An antibody Fv against an HxlR family transcriptional regulator

The target is an HxlR family transcriptional regulator from Methanocaldococcaceae, possibly one domain of the full protein. The site comprises two strands, the loop between them and a neighboring helical surface.

Target sequence: MENLLKLLAKKHVKEILQYLDTHGEVHFGQLHKDLNIHKGTLGNILDELVESEILNKRREETDALLPKTYYSLTNFGKRVLMVYKLCNALKKEDDTPIKIIYGDKVIASSY

Starting Fv: VH: EVQLQQSGAELVRPGALVKLSCKASGFNFRNNKIHWVKQRPEQGLEWIGWIRPRDGATIYDPRFRGKASITADTSSNTAYLQLSSLTSEDAAVYYCATVLIIEGILYLYWGQGTTLTVSA VL: DIQMTQSPSSLFASLGGKVTITCKASQDISDSLAWFQHKPGKGPRLLIHYTDTLQPGIPSRFSGSGSGRDYSFSISNLEPEDIATYYCLQYYTGSTFGGGTKLEIK

In silico complex, binder last:
Amino acid sequence: MENLLKLLAKKHVKEILQYLDTHGEVHFGQLHKDLNIHKGTLGNILDELVESEILNKRREETDALLPKTYYSLTNFGKRVLMVYKLCNALKKEDDTPIKIIYGDKVIASSY
Amino acid sequence: EVQLQQSGAELVRPGALVKLSCKASGFNFRNNKIHWVKQRPEQGLEWIGWIRPRDGATIYDPRFRGKASITADTSSNTAYLQLSSLTSEDAAVYYCATVLIIEGILYLYWGQGTTLTVSA
Amino acid sequence: DIQMTQSPSSLFASLGGKVTITCKASQDISDSLAWFQHKPGKGPRLLIHYTDTLQPGIPSRFSGSGSGRDYSFSISNLEPEDIATYYCLQYYTGSTFGGGTKLEIK
Repeated sequence: MENLLKLLAKKHVKEILQYLDTHGEVHFGQLHKDLNIHKGTLGNILDELVESEILNKRREETDALLPKTYYSLTNFGKRVLMVYKLCNALKKEDDTPIKIIYGDKVIASSY
Repeated sequence: EVQLQQSGAELVRPGALVKLSCKASGFNFRNNKIHWVKQRPEQGLEWIGWIRPRDGATIYDPRFRGKASITADTSSNTAYLQLSSLTSEDAAVYYCATVLIIEGILYLYWGQGTTLTVSA
Repeated sequence: DIQMTQSPSSLFASLGGKVTITCKASQDISDSLAWFQHKPGKGPRLLIHYTDTLQPGIPSRFSGSGSGRDYSFSISNLEPEDIATYYCLQYYTGSTFGGGTKLEIK
């Protein structure tokens, strides 16, 4: 879907998704601190990623009066990371064939 | 309508024990935490802890461990704050509260407060 | 244990004016900071959570800002109903209120 590609091309999105793939579920403040992304910008991007079902948003009240907000990749979000891997493969300056396999079917081939 | 109805003012002696109540209505009591907050005019607000009524799980601020005990009765939708070994430091207004998330928006609801007086 | 230092402890201000209240945390609290309004006979009213997110129904003349350890709260165009005591709350680990700021309007 063209809306998915537009979202994945936005500044910071790759960085956010890769961070969550590495660290699992983290709270908003840790994302803000570790990625050094402006809080308003980060919040807007995270909301778009949740709306697109790429991220889960969870609020938990474990040891405090107010809930803390956590983000993690969905199963779809983990699969979406393959788009960045494909882009890297396409940029290589060689003739290595690229095949896209869904289940046991080749659905696209460069040769 | 969400409501938290607290028990009336208490006058107690030093060294005694008191049990304050907070009756909930208008929301799912079993699945939502009930918090307690202490308010003193000169010392401000202090969060005491919460209980999850479904399973009785509790969390306490370290400063209230050994002083406060929070319980709940799901048959009456009532949470309780028990304070032991009372001193003048315990004289305060005590609030119960709950946090609800409705359509992604956070709402904080309070009881009316219970005044505790400790007199020699 | 996270300590919150709130300044000033009291304020006098004029109707239509602006006030600013600050809270400093003893460690980085990652924007997990709320602001409350407390009037006698009622529970504290949540105005702002997560540093700058206004609660529904709270006028835009209330605002919050800050990051890390340093946070600010402002009220512009002061009205008589704003007479209250204001508290910050950190909720990063446990919950700690600031010492409060009593606002009076003359």

All structures and outcomes here are computed, and none rests on a binding measurement. Binder residues carry H: or L: for the heavy or light chain and are numbered sequentially along each; target residues have no prefix. Each trial is compared with the parent, the best design so far.

The first trial makes L:His49Val/L:Asp52Glu/L:Gly94Ala, and predicted affinity falls. In the parent, framework L:His49 grazes Leu66, L:Asp52 in CDR-L2 forms a salt bridge with Lys39, and the backbone of L:Gly94 in CDR-L3 hydrogen-bonds to Asp63. Glutamate keeps the charge with a longer reach, but the variant cannot be placed reliably on the target, so the cause is unresolved. The starting design remains the parent.

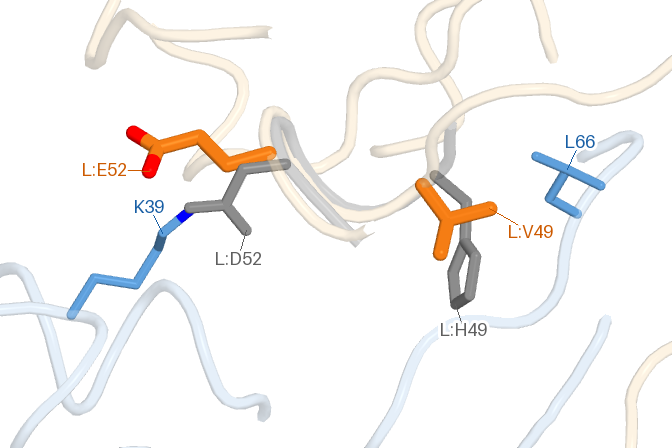
L:Asp52Glu and L:His49Val are overlaid on the parent's pose near Lys39 and Leu66, with old side chains gray, new ones orange and target residues blue. These views use one predicted model apiece and draw its polar contacts as dashes; the text counts only contacts that most of the models share.

H:His35Tyr/H:Leu106Asn/L:Gly94Ala is expected to lower affinity and is not kept. The parent's H:His35 in CDR-H1 rests against Leu65, and H:Leu106 in CDR-H3 covers Leu66 and Pro67. A larger ring or a polar amide may suit this nonpolar stretch poorly, though no dependable model of the complex shows which edit matters.

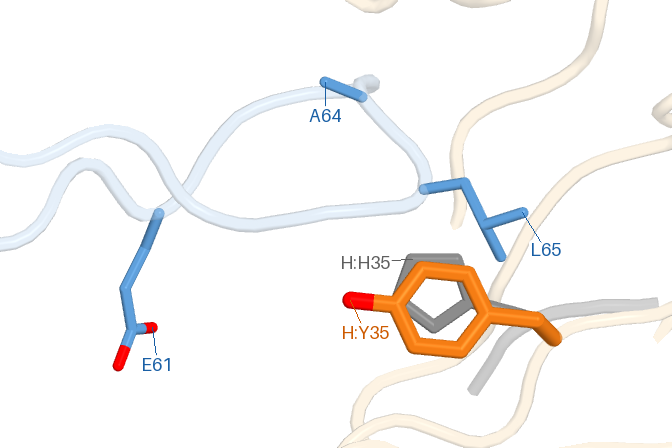
H:His35Tyr is shown with Glu61, Ala64 and Leu65.

What is modeled next is H:Lys33Tyr/L:Asp31Leu/L:Gly94Leu, and it appears to enhance binding. In CDR-H1, lysine merely lies against Glu61, whereas tyrosine also contacts Glu60 and hydrogen-bonds to it. In CDR-L1, L:Leu31 gives up a salt bridge to Lys39 but touches both that residue and His32. L:Leu94 retains a backbone bond to Asp63, and H:His35 gains a hydrogen bond to Glu61. The credit cannot be divided, and all three edits enter the parent.

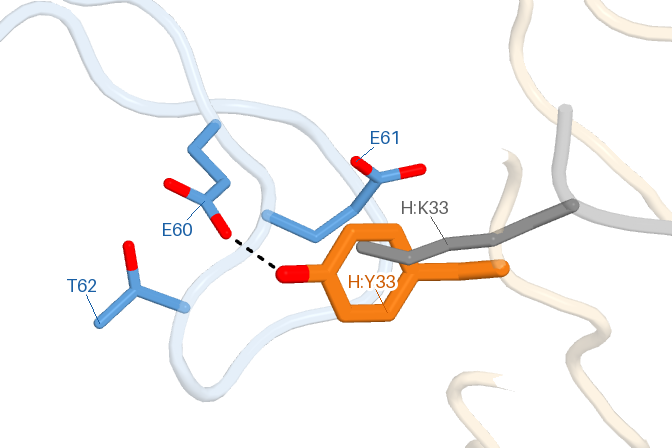
H:Lys33Tyr is shown with Glu60, Glu61 and Thr62.

With H:Tyr33Lys/L:Ser30Asp/L:Thr53Asp, computed affinity falls, and the parent stands. The restored lysine bonds to the Thr62 backbone and leaves Glu60 and Glu61. Neither aspartate finds a salt bridge: L:Asp30 loses the serine's contact with Lys33, and L:Asp53, like the threonine, only brushes Lys39.

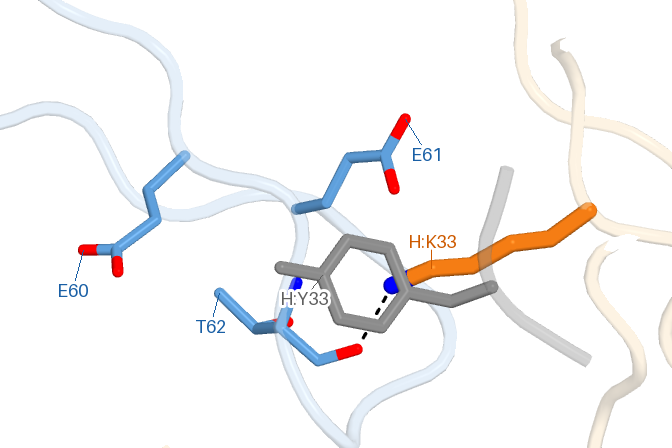
H:Tyr33Lys is shown with Glu60, Glu61 and Thr62.

H:Tyr33Arg alone is expected to lower affinity and is discarded. Arginine makes a salt bridge with Glu61 and a hydrogen bond to the Thr62 backbone, but it abandons Glu60, while H:His35 loses Glu61. The tyrosine's ring and hydroxyl seem to be worth more here than a complementary charge.

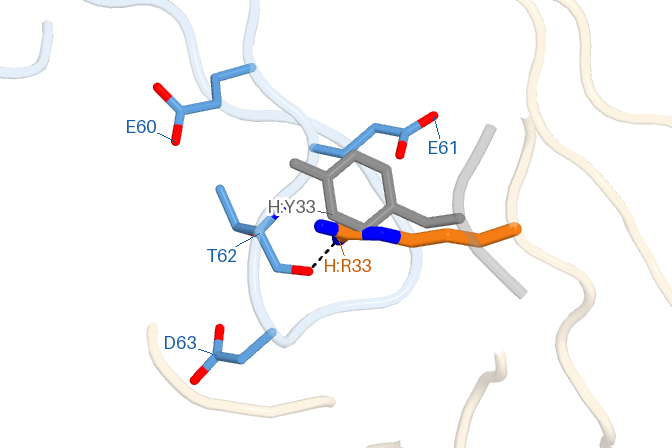
H:Tyr33Arg is shown with Glu60 through Asp63.

Modeling H:Trp50Met/H:Ile59Arg/H:Ile105Gln leaves binding about the same. In CDR-H2, flexible methionine spreads along Glu61 through Ala64, where tryptophan covers Thr62 and Asp63. Arginine meets Asp63 as isoleucine does, without a salt bridge, and H:Gln105 gives up only a glancing contact with the target's Arg59. The parent is retained.

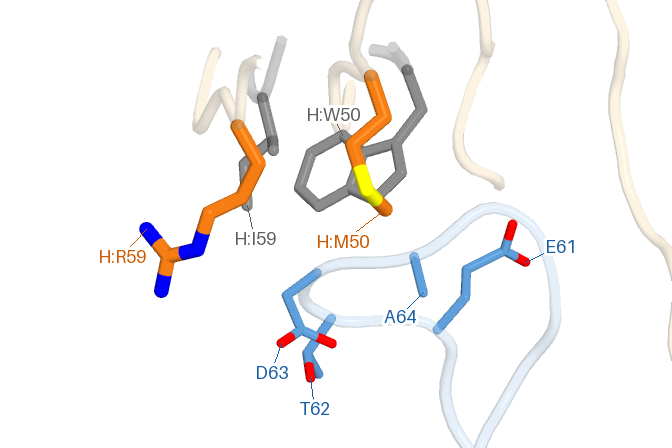
H:Trp50Met and H:Ile59Arg are shown with Glu61 through Ala64.

With L:Ser95Thr in CDR-L3, predicted affinity falls. Threonine keeps the hydrogen bond to the Leu65 backbone and adds packing there, yet H:Tyr33 loses its hold on Glu60 and Glu61. The extra methyl may shift the target loop, making a local gain costly elsewhere. Serine stays.

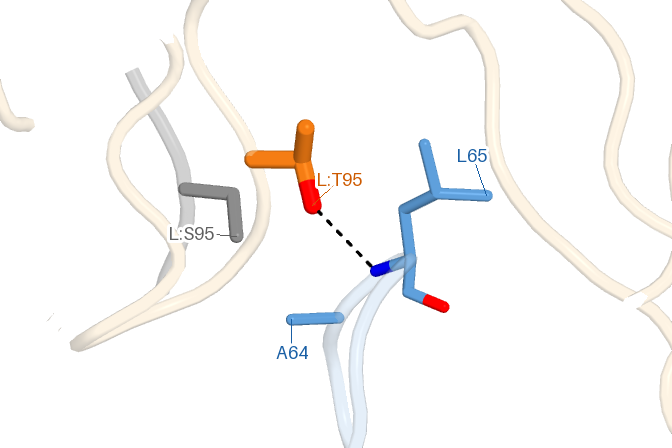
L:Ser95Thr is shown with Ala64 and Leu65.

L:Ser30Gly/L:Ala34Tyr/L:Leu94Tyr is expected to lower affinity sharply and is dropped. In the parent, L:Ser30 touches Gly29 and Lys33, L:Ala34 lies just within reach of Leu66, and L:Leu94 bonds backbone to backbone with Asp63. Crowding by the new rings is plausible, but the variant has no trustworthy pose from which to judge.

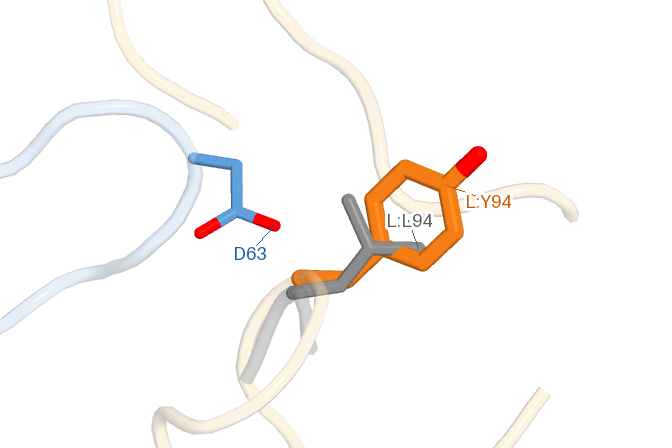
L:Leu94Tyr is overlaid on the parent's pose near Asp63.

The next model carries L:Leu94Asp, which appears to impair binding. The backbone bond survives, but the new carboxylate sits close to that of Asp63, and the heavy chain loses its hydrogen bonds to Glu60 and Glu61. Repulsion probably unsettles the acidic loop. Leucine stays.

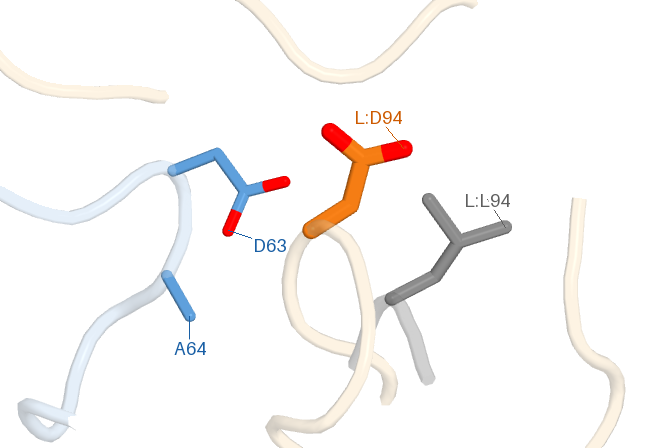
L:Leu94Asp is shown with Asp63 and Ala64.

With L:Ser30Leu in CDR-L1, predicted affinity rises greatly. Leucine keeps the contacts with Gly29 and Lys33 and extends to Gln30. Around it, L:Asp28 forms a salt bridge with Lys33, and L:Ser32 and L:Tyr50 gain hydrogen bonds to His27. The larger nonpolar side chain likely seats the light chain better against the helix. This variant becomes the parent.

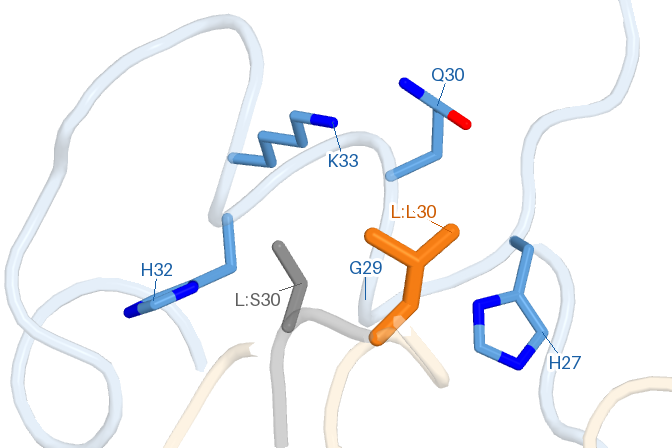
L:Ser30Leu is shown with His27, Gly29, Gln30, His32 and Lys33.

L:Thr93Arg in CDR-L3 is expected to leave affinity essentially intact. Both side chains only skim Asp63, so the added charge finds no partner. The bond from H:His35 to Glu61 and the backbone pairing of L:Leu94 with Asp63 lapse without evident cost. The parent is unchanged.

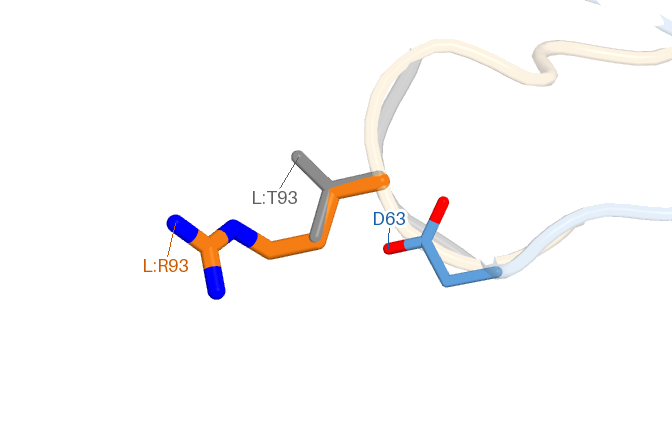
L:Thr93Arg is shown with Asp63.

When L:Leu89Ile is modeled, binding appears unaffected. The branched isomer in CDR-L3 holds Leu65 but loses Leu66, while H:Trp50 and H:Val99 pick up contacts with Glu61, perhaps in compensation. The parent keeps leucine.

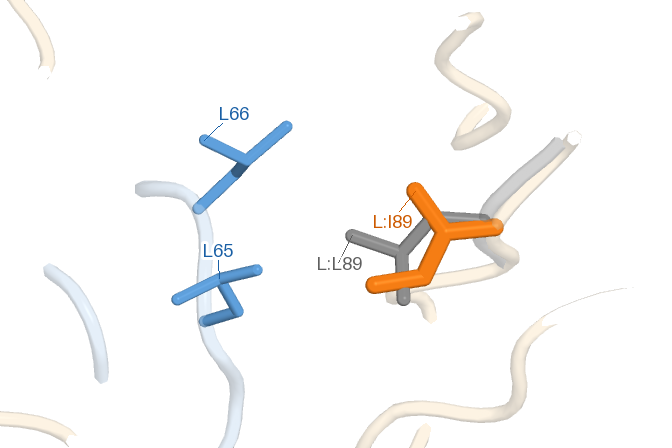
L:Leu89Ile is shown with Leu65 and Leu66.

With H:Gly104Asp/H:Leu106Ile/L:Thr93Arg, computed affinity rises. In CDR-H3, aspartate preserves glycine's backbone bond to Arg59 and adds salt bridges to Lys57 and Arg59 on the target strand. H:Ile106 keeps the contact with Pro67 and also reaches Arg59. Since L:Thr93Arg is neutral alone and still hardly meets Asp63, the gain probably comes from one or both heavy-chain edits. All three pass into the parent.

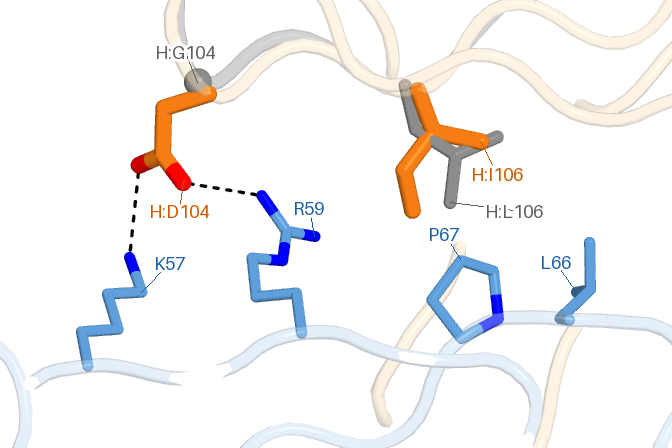
H:Leu106Ile and H:Gly104Asp are shown with Lys57, Arg59, Leu66 and Pro67.

H:Asn31Ser is expected to leave affinity where it is. Although the position belongs to CDR-H1, neither residue makes a lasting contact with the target, which likely explains the indifference. The edit is not adopted.

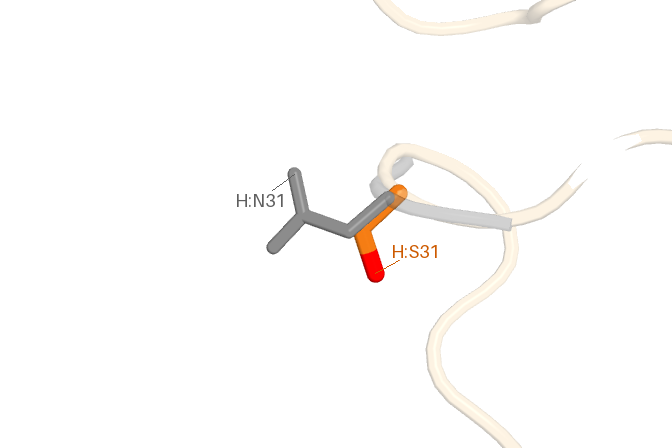
H:Asn31Ser is shown, with no target residue near enough to draw.

What is modeled in this trial is H:Tyr33Gln/L:Tyr91Phe/L:Ser95Asn, and it appears to impair binding. L:Phe91 keeps Leu66 and Lys68 and adds Ala64, while L:Asn95 adds packing and a bond to the Asp63 backbone. However, glutamine trades Glu60 and Glu61 for the Thr62 backbone, and framework H:Trp47 loses Ala64 and Leu65. These losses seem to outweigh the gains, and the parent stands.

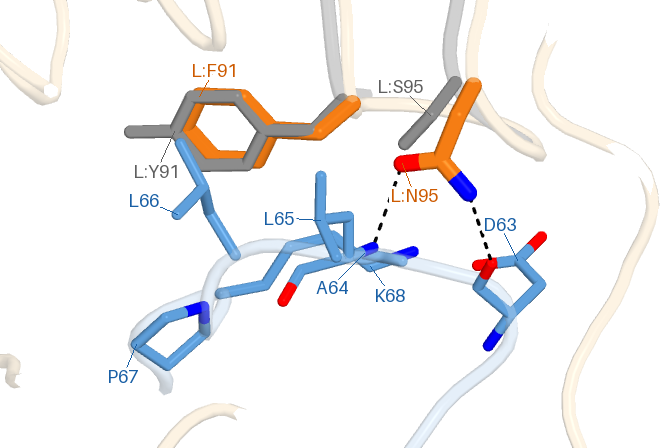
L:Tyr91Phe and L:Ser95Asn are shown with Asp63 through Lys68.

With H:Tyr33Gln/L:Leu31Val/L:Thr51Ala, predicted affinity falls. Valine retains His32 and Lys39 and adds Phe28, and alanine brushes Lys39 where threonine has no stable contact. Glutamine touches Glu61 and bonds to the Thr62 backbone but again misses Glu60, and L:Ser32 loses its bond to His27. Either loss may contribute, and the edits are set aside.

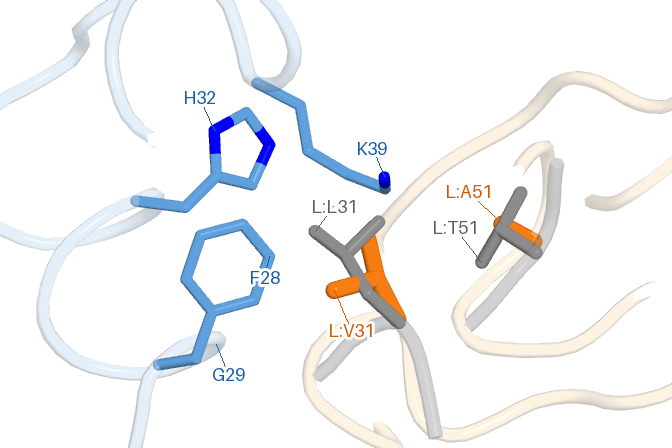
L:Leu31Val and L:Thr51Ala are shown with Phe28, Gly29, His32 and Lys39.

The best design carries H:Lys33Tyr/H:Gly104Asp/H:Leu106Ile and L:Ser30Leu/L:Asp31Leu/L:Thr93Arg/L:Gly94Leu. It is predicted to bind far better than the start, with a confidently modeled interface.

Final Fv: VH: EVQLQQSGAELVRPGALVKLSCKASGFNFRNNYIHWVKQRPEQGLEWIGWIRPRDGATIYDPRFRGKASITADTSSNTAYLQLSSLTSEDAAVYYCATVLIIEDIIYLYWGQGTTLTVSA VL: DIQMTQSPSSLFASLGGKVTITCKASQDILLSLAWFQHKPGKGPRLLIHYTDTLQPGIPSRFSGSGSGRDYSFSISNLEPEDIATYYCLQYYRLSTFGGGTKLEIK

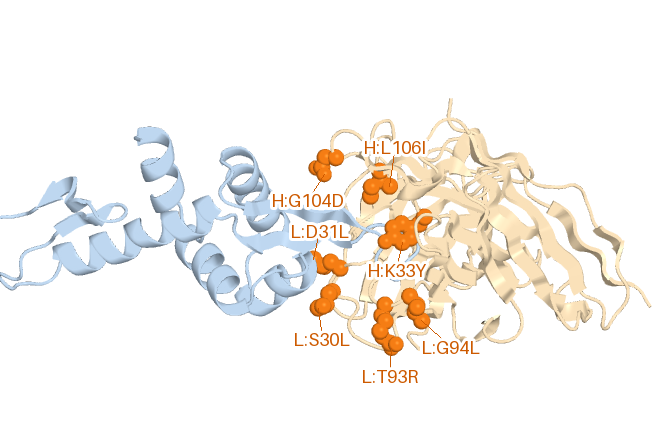
The whole final complex shows the target in pale blue, the binder in pale orange and the side chains that differ from the start as orange spheres.

Against the target's helical surface, the predictions favor nonpolar bulk, most clearly L:Leu30, surrounded by polar partners for His27, Lys33 and Lys39. At Glu60 and Glu61 they favor the ring and hydroxyl of H:Tyr33, as every variant seen to lose its Glu60 contact fares worse. In CDR-H3 they favor acidic H:Asp104 facing Lys57 and Arg59 together with aliphatic H:Ile106 over Pro67, a pair tested only jointly. Leu65 and Leu66 are enclosed by nonpolar and aromatic residues, including H:Trp47, L:Leu89 and L:Tyr91, with small L:Ser95 bonding to the loop backbone.

The predictions disfavor trading H:Tyr33 for a positive charge, placing an acid beside Asp63 in place of L:Leu94, and enlarging L:Ser95. Tyrosines replacing H:His35, L:Ala34 or L:Leu94 are also suspect, though they appear only alongside other edits.